Substitutions in a minibinder against a peptidase S33 domain protein

The starting design is a 65-residue minibinder that lays its second strand alongside a strand of the target and rests its helix against a helical surface nearby. The target is a Pentapetalae protein containing a peptidase S33 tripeptidyl aminopeptidase-like C-terminal domain. All structures and binding effects described here are predicted, and none has been measured.

Target sequence: MAAQFPEKMEKLVLCCAGVCLEEKDLEEGLFNVSDLNEALSILLPQTPERLRDLIKFSFAKPIGKWVPSFFLSDFIDVMCTDHLKEKRELLVAILEDRKLSNIPKITQSLLIIWGEEDKIFPLELGYRLKRHVGEEAKIVVIKNAGHAVNIEKSKDFMKHLKSFLFDSLTPHRPPSLLPLFDSLWS

Starting design: MFYYRLLLRLKDDDDDDDMPVLIIIPEFGGREFAEKIADELLEYARENGIDTSRAELSFSIILFQ

Binder residues 20 to 24 form backbone hydrogen bonds with the target between Glu10 and Cys15, while the binder helix covers target Phe157, Met158, Leu161, Leu165 and Phe166. Each mutant is made from the current lead, initially this design, and compared with it.

The first mutant has arginine in place of Ile37, a helix residue packed against target Phe157 and Met158. In terms of binding, this presumably makes it inferior to the current lead. Arginine reaches Met158 but loses Phe157, suggesting that a charged side chain suits this nonpolar patch poorly.

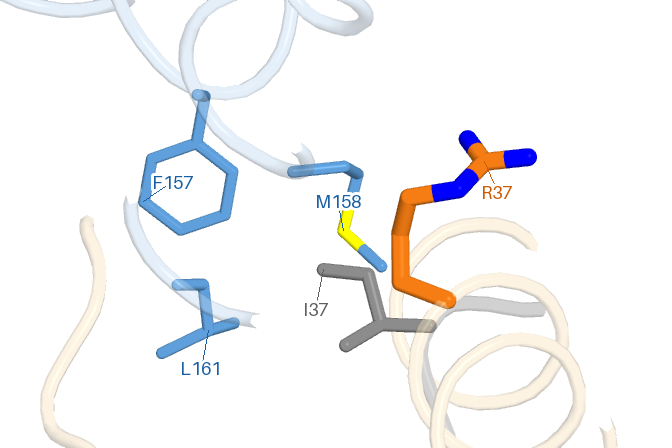
Arginine in place of Ile37 near target Phe157, Met158 and Leu161, with the old side chain gray, the new one orange and target residues blue. Dashes in these pictures mark polar contacts in a single prediction; the text follows the consensus of the predictions, so the two can differ.

Leucine is next tried in place of Tyr3, which lies against target Cys16 and Ala17 and hydrogen-bonds to the Cys16 backbone. The binder is predicted to bind less tightly. Leucine only grazes Ala17 and the pose shifts, probably because it lacks tyrosine's reach and hydroxyl.

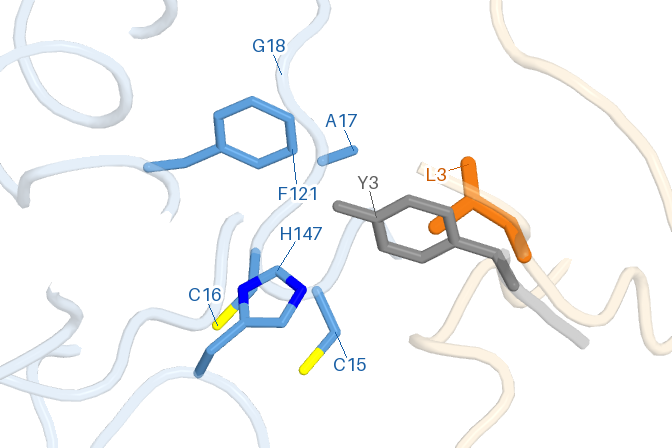
Leucine in place of Tyr3, near target Cys16 and Ala17.

Glu40 rests on target Met158 and forms a salt bridge with Lys162. With phenylalanine in its place, predicted affinity falls sharply. The ring touches both residues and target Phe181, but the salt bridge is gone and binder Leu41 loses target Met158 and Leu161. Its bulk may disturb the seating of the helix.

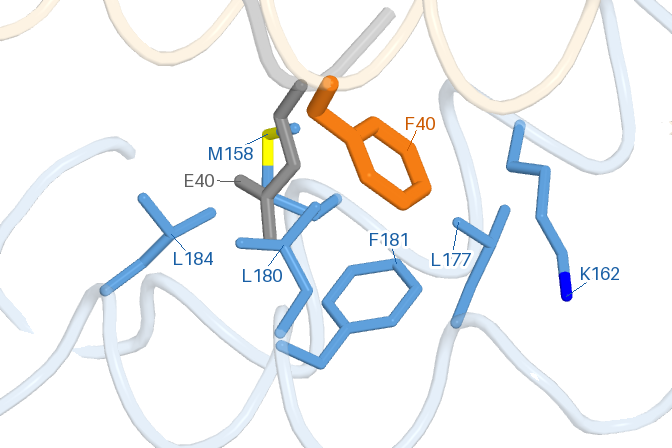
Phenylalanine in place of Glu40, near target Met158, Lys162 and Phe181.

Alanine in place of Gly29 adds a methyl group to a loop position that grazes target Ile151. The mutant is presumably an inferior binder. Alanine makes the same faint contact while several others rearrange, so the loop may need glycine's conformational freedom.

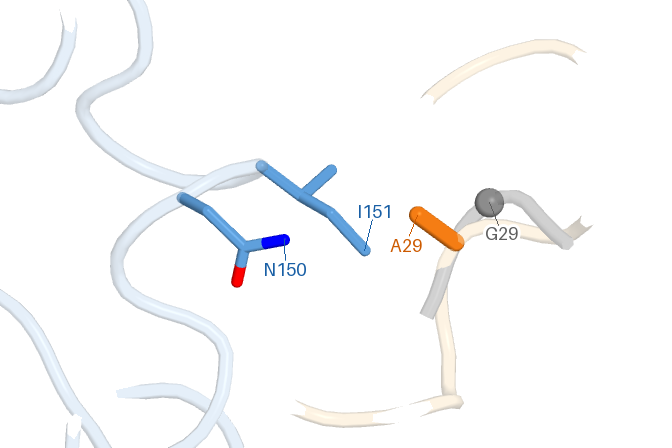
Alanine in place of Gly29, near target Asn150 and Ile151.

The next mutant has leucine in place of Phe2, isoleucine in place of Leu22 and proline in place of Ile61. Phe2 touches target Lys87, Leu22 touches target Met9 and Leu12, and Ile61 has no stable contact. The binder is expected to bind more tightly and becomes the current lead. Leu2 now meets target Leu91, Ile22 keeps Leu12 and the strand pairing, and Pro61 makes no lasting contact. A nonpolar partner for Leu2 and isoleucine's preference for strands could both help, but their effects cannot be separated.

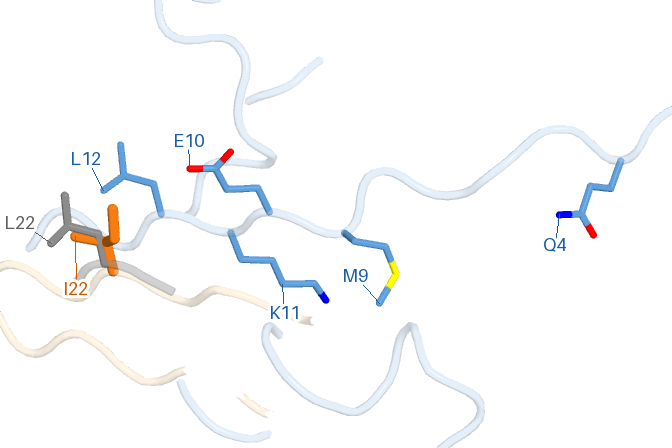
Isoleucine in place of Leu22, near target Met9, Lys11 and Leu12.

Alanine in place of Val21, tyrosine in place of Ile22 and aspartate in place of Phe28 come together. Val21 contacts target Leu165, Ile22 contacts target Leu12, and Phe28 sits among target Ser58, His147, Ala148 and Ile151. Computed affinity falls. Ala21 only brushes the target, Tyr22 turns to target Pro6 and Met9, and Asp28 retains only Ala148. Lost nonpolar packing is a plausible cause, though no one substitution can be blamed.

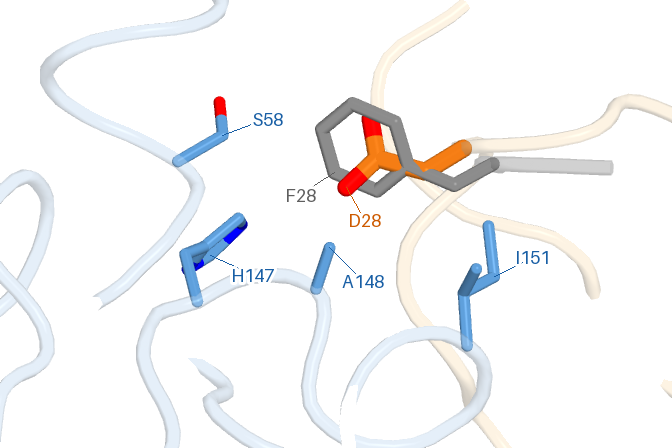
Aspartate in place of Phe28, near target Ser58, His147, Ala148 and Ile151.

Glutamate in place of Asp18 lengthens a side chain with no stable target contact. This presumably leaves binding on par with the current lead, which is retained. Glutamate merely skims target Phe5 and Lys8.

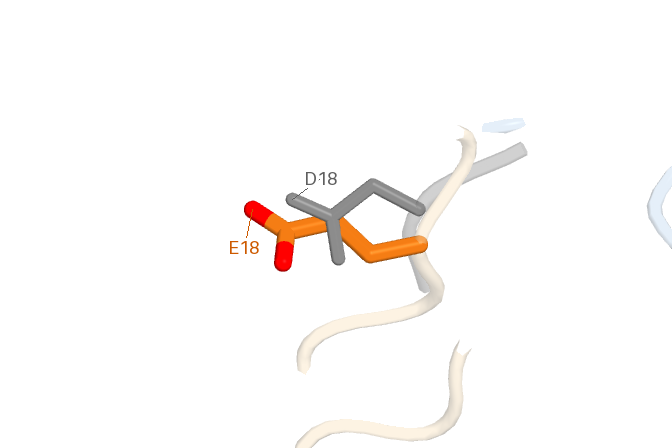
Glutamate in place of Asp18, with no target residue close enough to be drawn.

Lys11, in the binder's first strand, also has no regular partner. With tyrosine in its place, the binder is predicted to bind more tightly, and this becomes the current lead. Tyrosine only grazes target Phe5, and binder Phe64 gains target Ile94. These small changes do not clearly explain the result.

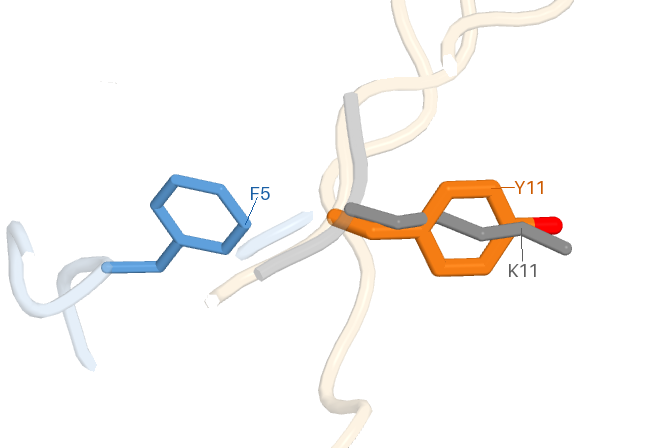
Tyrosine in place of Lys11, near target Phe5.

Leucine is then put in place of the terminal Gln65, which has no stable contact in the current lead. Predicted affinity rises, and the substitution is carried forward. Leucine nestles against target Ile94, Leu95 and Phe121, its backbone hydrogen-bonds to target Arg98, and binder Leu63 picks up target Leu91. A hydrophobic side chain probably anchors the tail in this nonpolar patch.

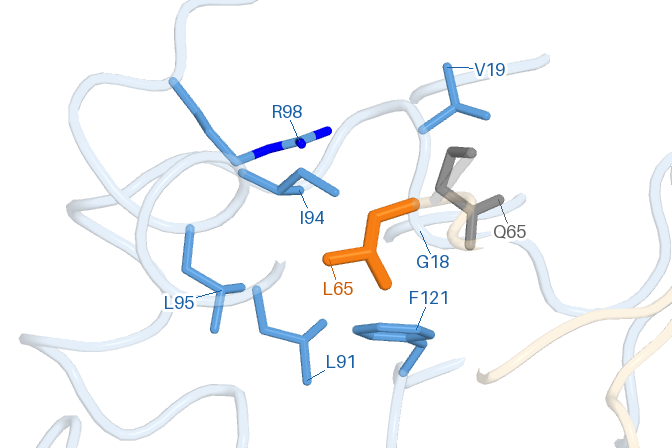
Leucine in place of Gln65, near target Ile94, Leu95, Arg98 and Phe121.

Another mutant carries isoleucine in place of Val21, lysine in place of Asn48 and leucine in place of Phe64. Val21 contacts target Leu165, Asn48 brushes target His172, and Phe64 lies on target Leu14, Ala17 and Val19. Binding is presumably on par with the current lead, which stays. Ile21 adds target Phe166 and Lys48 forms a salt bridge with target Asp167, but Leu64 trades the old partners for target Phe121. Gains and losses may cancel.

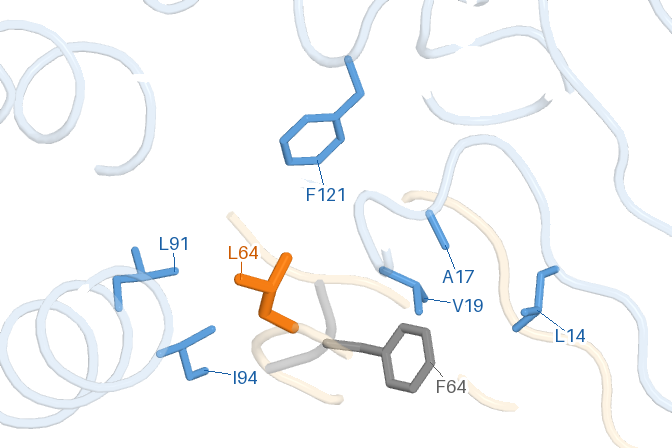
Leucine in place of Phe64, near target Leu14, Ala17, Val19 and Phe121.

Leu10 rests against target Phe166. With phenylalanine in its place, the binder is expected to bind about as tightly, and the substitution is not kept. The ring holds Phe166 and adds target Phe5, so either hydrophobic residue seems adequate.

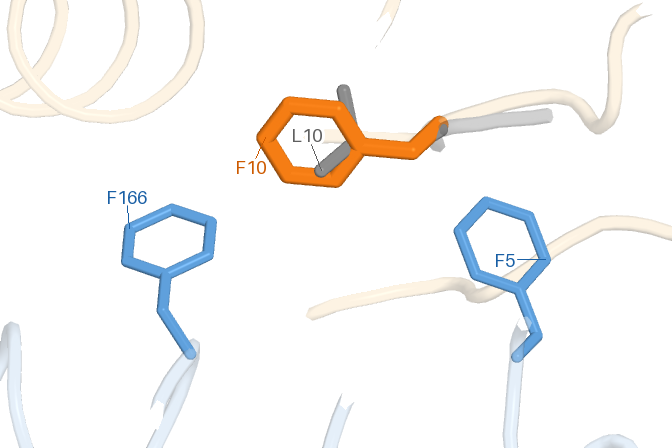
Phenylalanine in place of Leu10, near target Phe5 and Phe166.

Glycine in place of Asn48 removes the side chain that brushes target His172. Modelled affinity stays about where it was, as does the lead. Glycine has no stable contact, suggesting that this position contributes little.

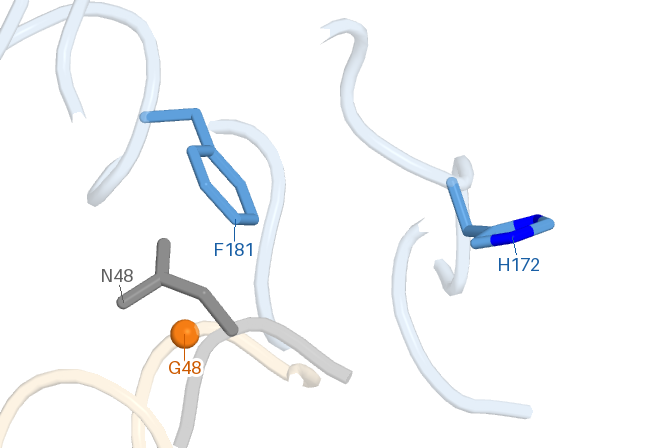
Glycine in place of Asn48, near target His172 and Phe181.

Tyrosine is tried in place of Glu27, a loop residue without a steady partner. The mutant presumably binds on par with the current lead and is set aside. Tyrosine reaches target Met79, but binder Pro26, Phe28 and Phe33 lose their interactions with target Asn150, perhaps offsetting the gain.

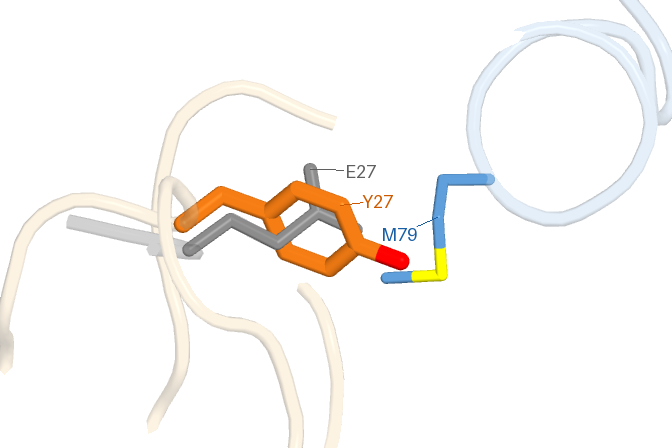
Tyrosine in place of Glu27, near target Met79.

The following mutant has serine in place of Tyr3, alanine in place of Asp14 and alanine in place of Glu40. Tyr3 contacts target Cys16, Ala17 and Phe121, Asp14 touches target Gln4, and Glu40 rests on target Met158. The binder is predicted to bind less tightly. Ser3 and Ala14 have no stable contacts, and Ala40 only skims Met158 and Lys162. The earlier leucine result makes the loss of Tyr3 a likely contributor, though it is not isolated here.

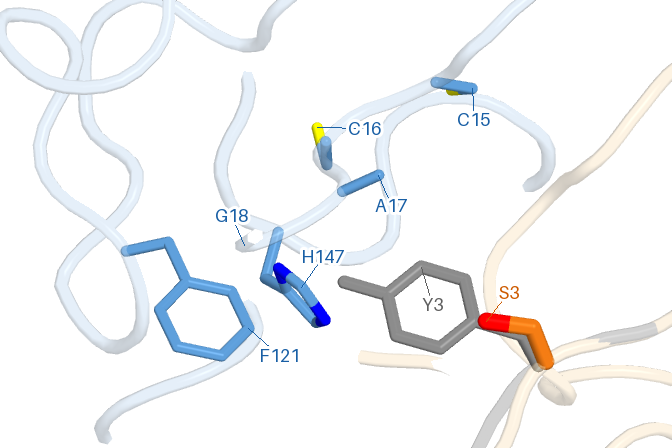
Serine in place of Tyr3, near target Cys16, Ala17 and Phe121.

Tyr44 lies against target Lys162 and Phe166. With leucine in its place, computed affinity is essentially unchanged, and the lead stands. Leucine keeps both partners, so an aromatic ring seems unnecessary.

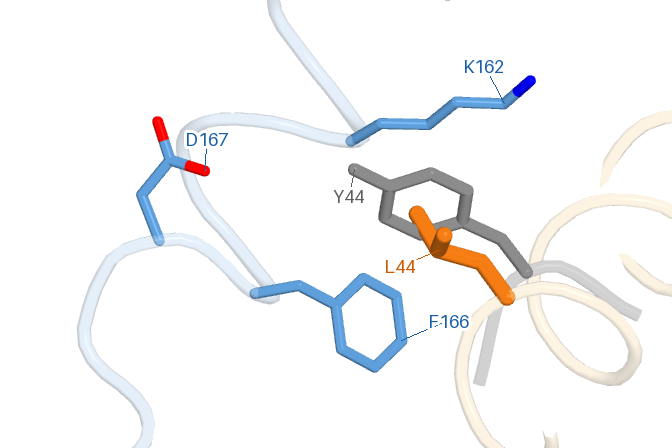
Leucine in place of Tyr44, near target Lys162 and Phe166.

Glutamate in place of Asp18 is tested again in the current lead, where the aspartate grazes target Phe5. Binding is presumably comparable, and the substitution is dropped. Glutamate only brushes target Phe5 and Met9, consistent with a peripheral position.

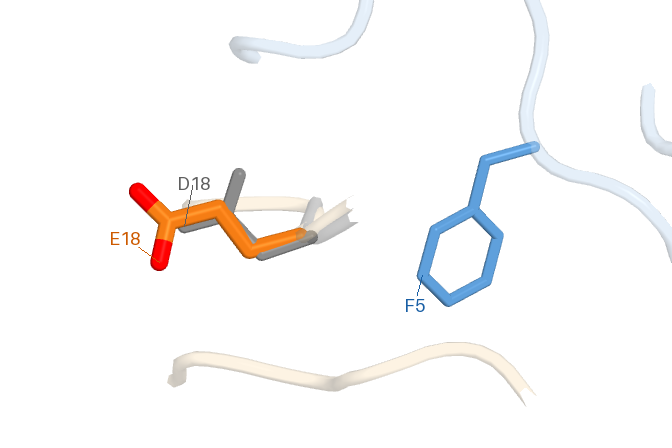
Glutamate in place of Asp18, near target Phe5.

Pro20 touches target Glu10 and pairs with the backbone of target Lys11. With threonine in its place, the binder is expected to bind just as tightly, and the lead is unchanged. Threonine's backbone amide, which proline lacks, probably permits the new hydrogen bond to target Met9. Binder Asp18 also pairs with Met9, but the longer pairing brings no evident benefit.

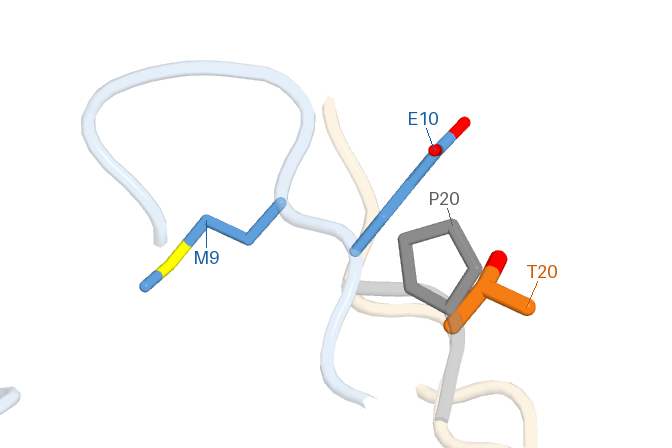
Threonine in place of Pro20, near target Met9 and Glu10.

The best design overall carries Leu2, Tyr11, Ile22, Pro61 and Leu65. It is predicted to bind far better than the starting design, and its interface is modelled with confidence.

Final design: MLYYRLLLRLYDDDDDDDMPVIIIIPEFGGREFAEKIADELLEYARENGIDTSRAELSFSPILFL

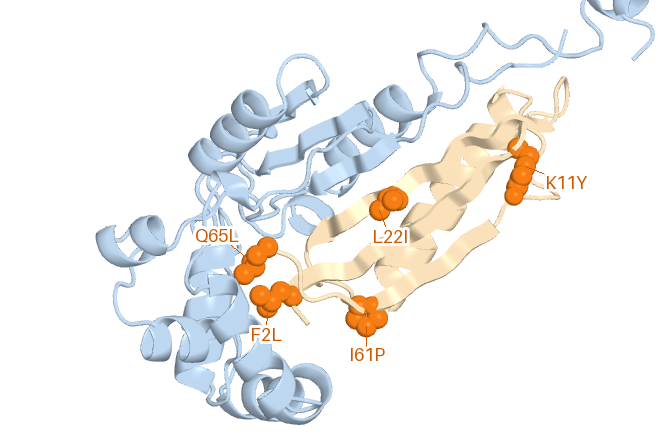
The final complex, with the target pale blue, the binder pale orange and side chains that differ from the start as orange spheres.

For this target, the predictions favor a binder whose nonpolar residues 21 to 25 run along target Lys11 to Cys15, held by backbone hydrogen bonds. They favor tyrosine at binder position 3 to reach the target Cys16 backbone, glycine at 29, and probably an aromatic ring at 28 beside target His147 and Ile151. The binder helix should offer hydrophobic side chains at 37, 41 and 44 to the surface running from target Phe157 to Phe166, and the tail should end in a leucine against target Ile94, Leu95 and Phe121. Tyrosine at binder position 11 is also preferred, for unclear reasons, while positions 10, 18, 20, 27 and 48 tolerate the alternatives tried. The predictions argue against arginine at 37, a bulky ring at 40 and smaller side chains at 3.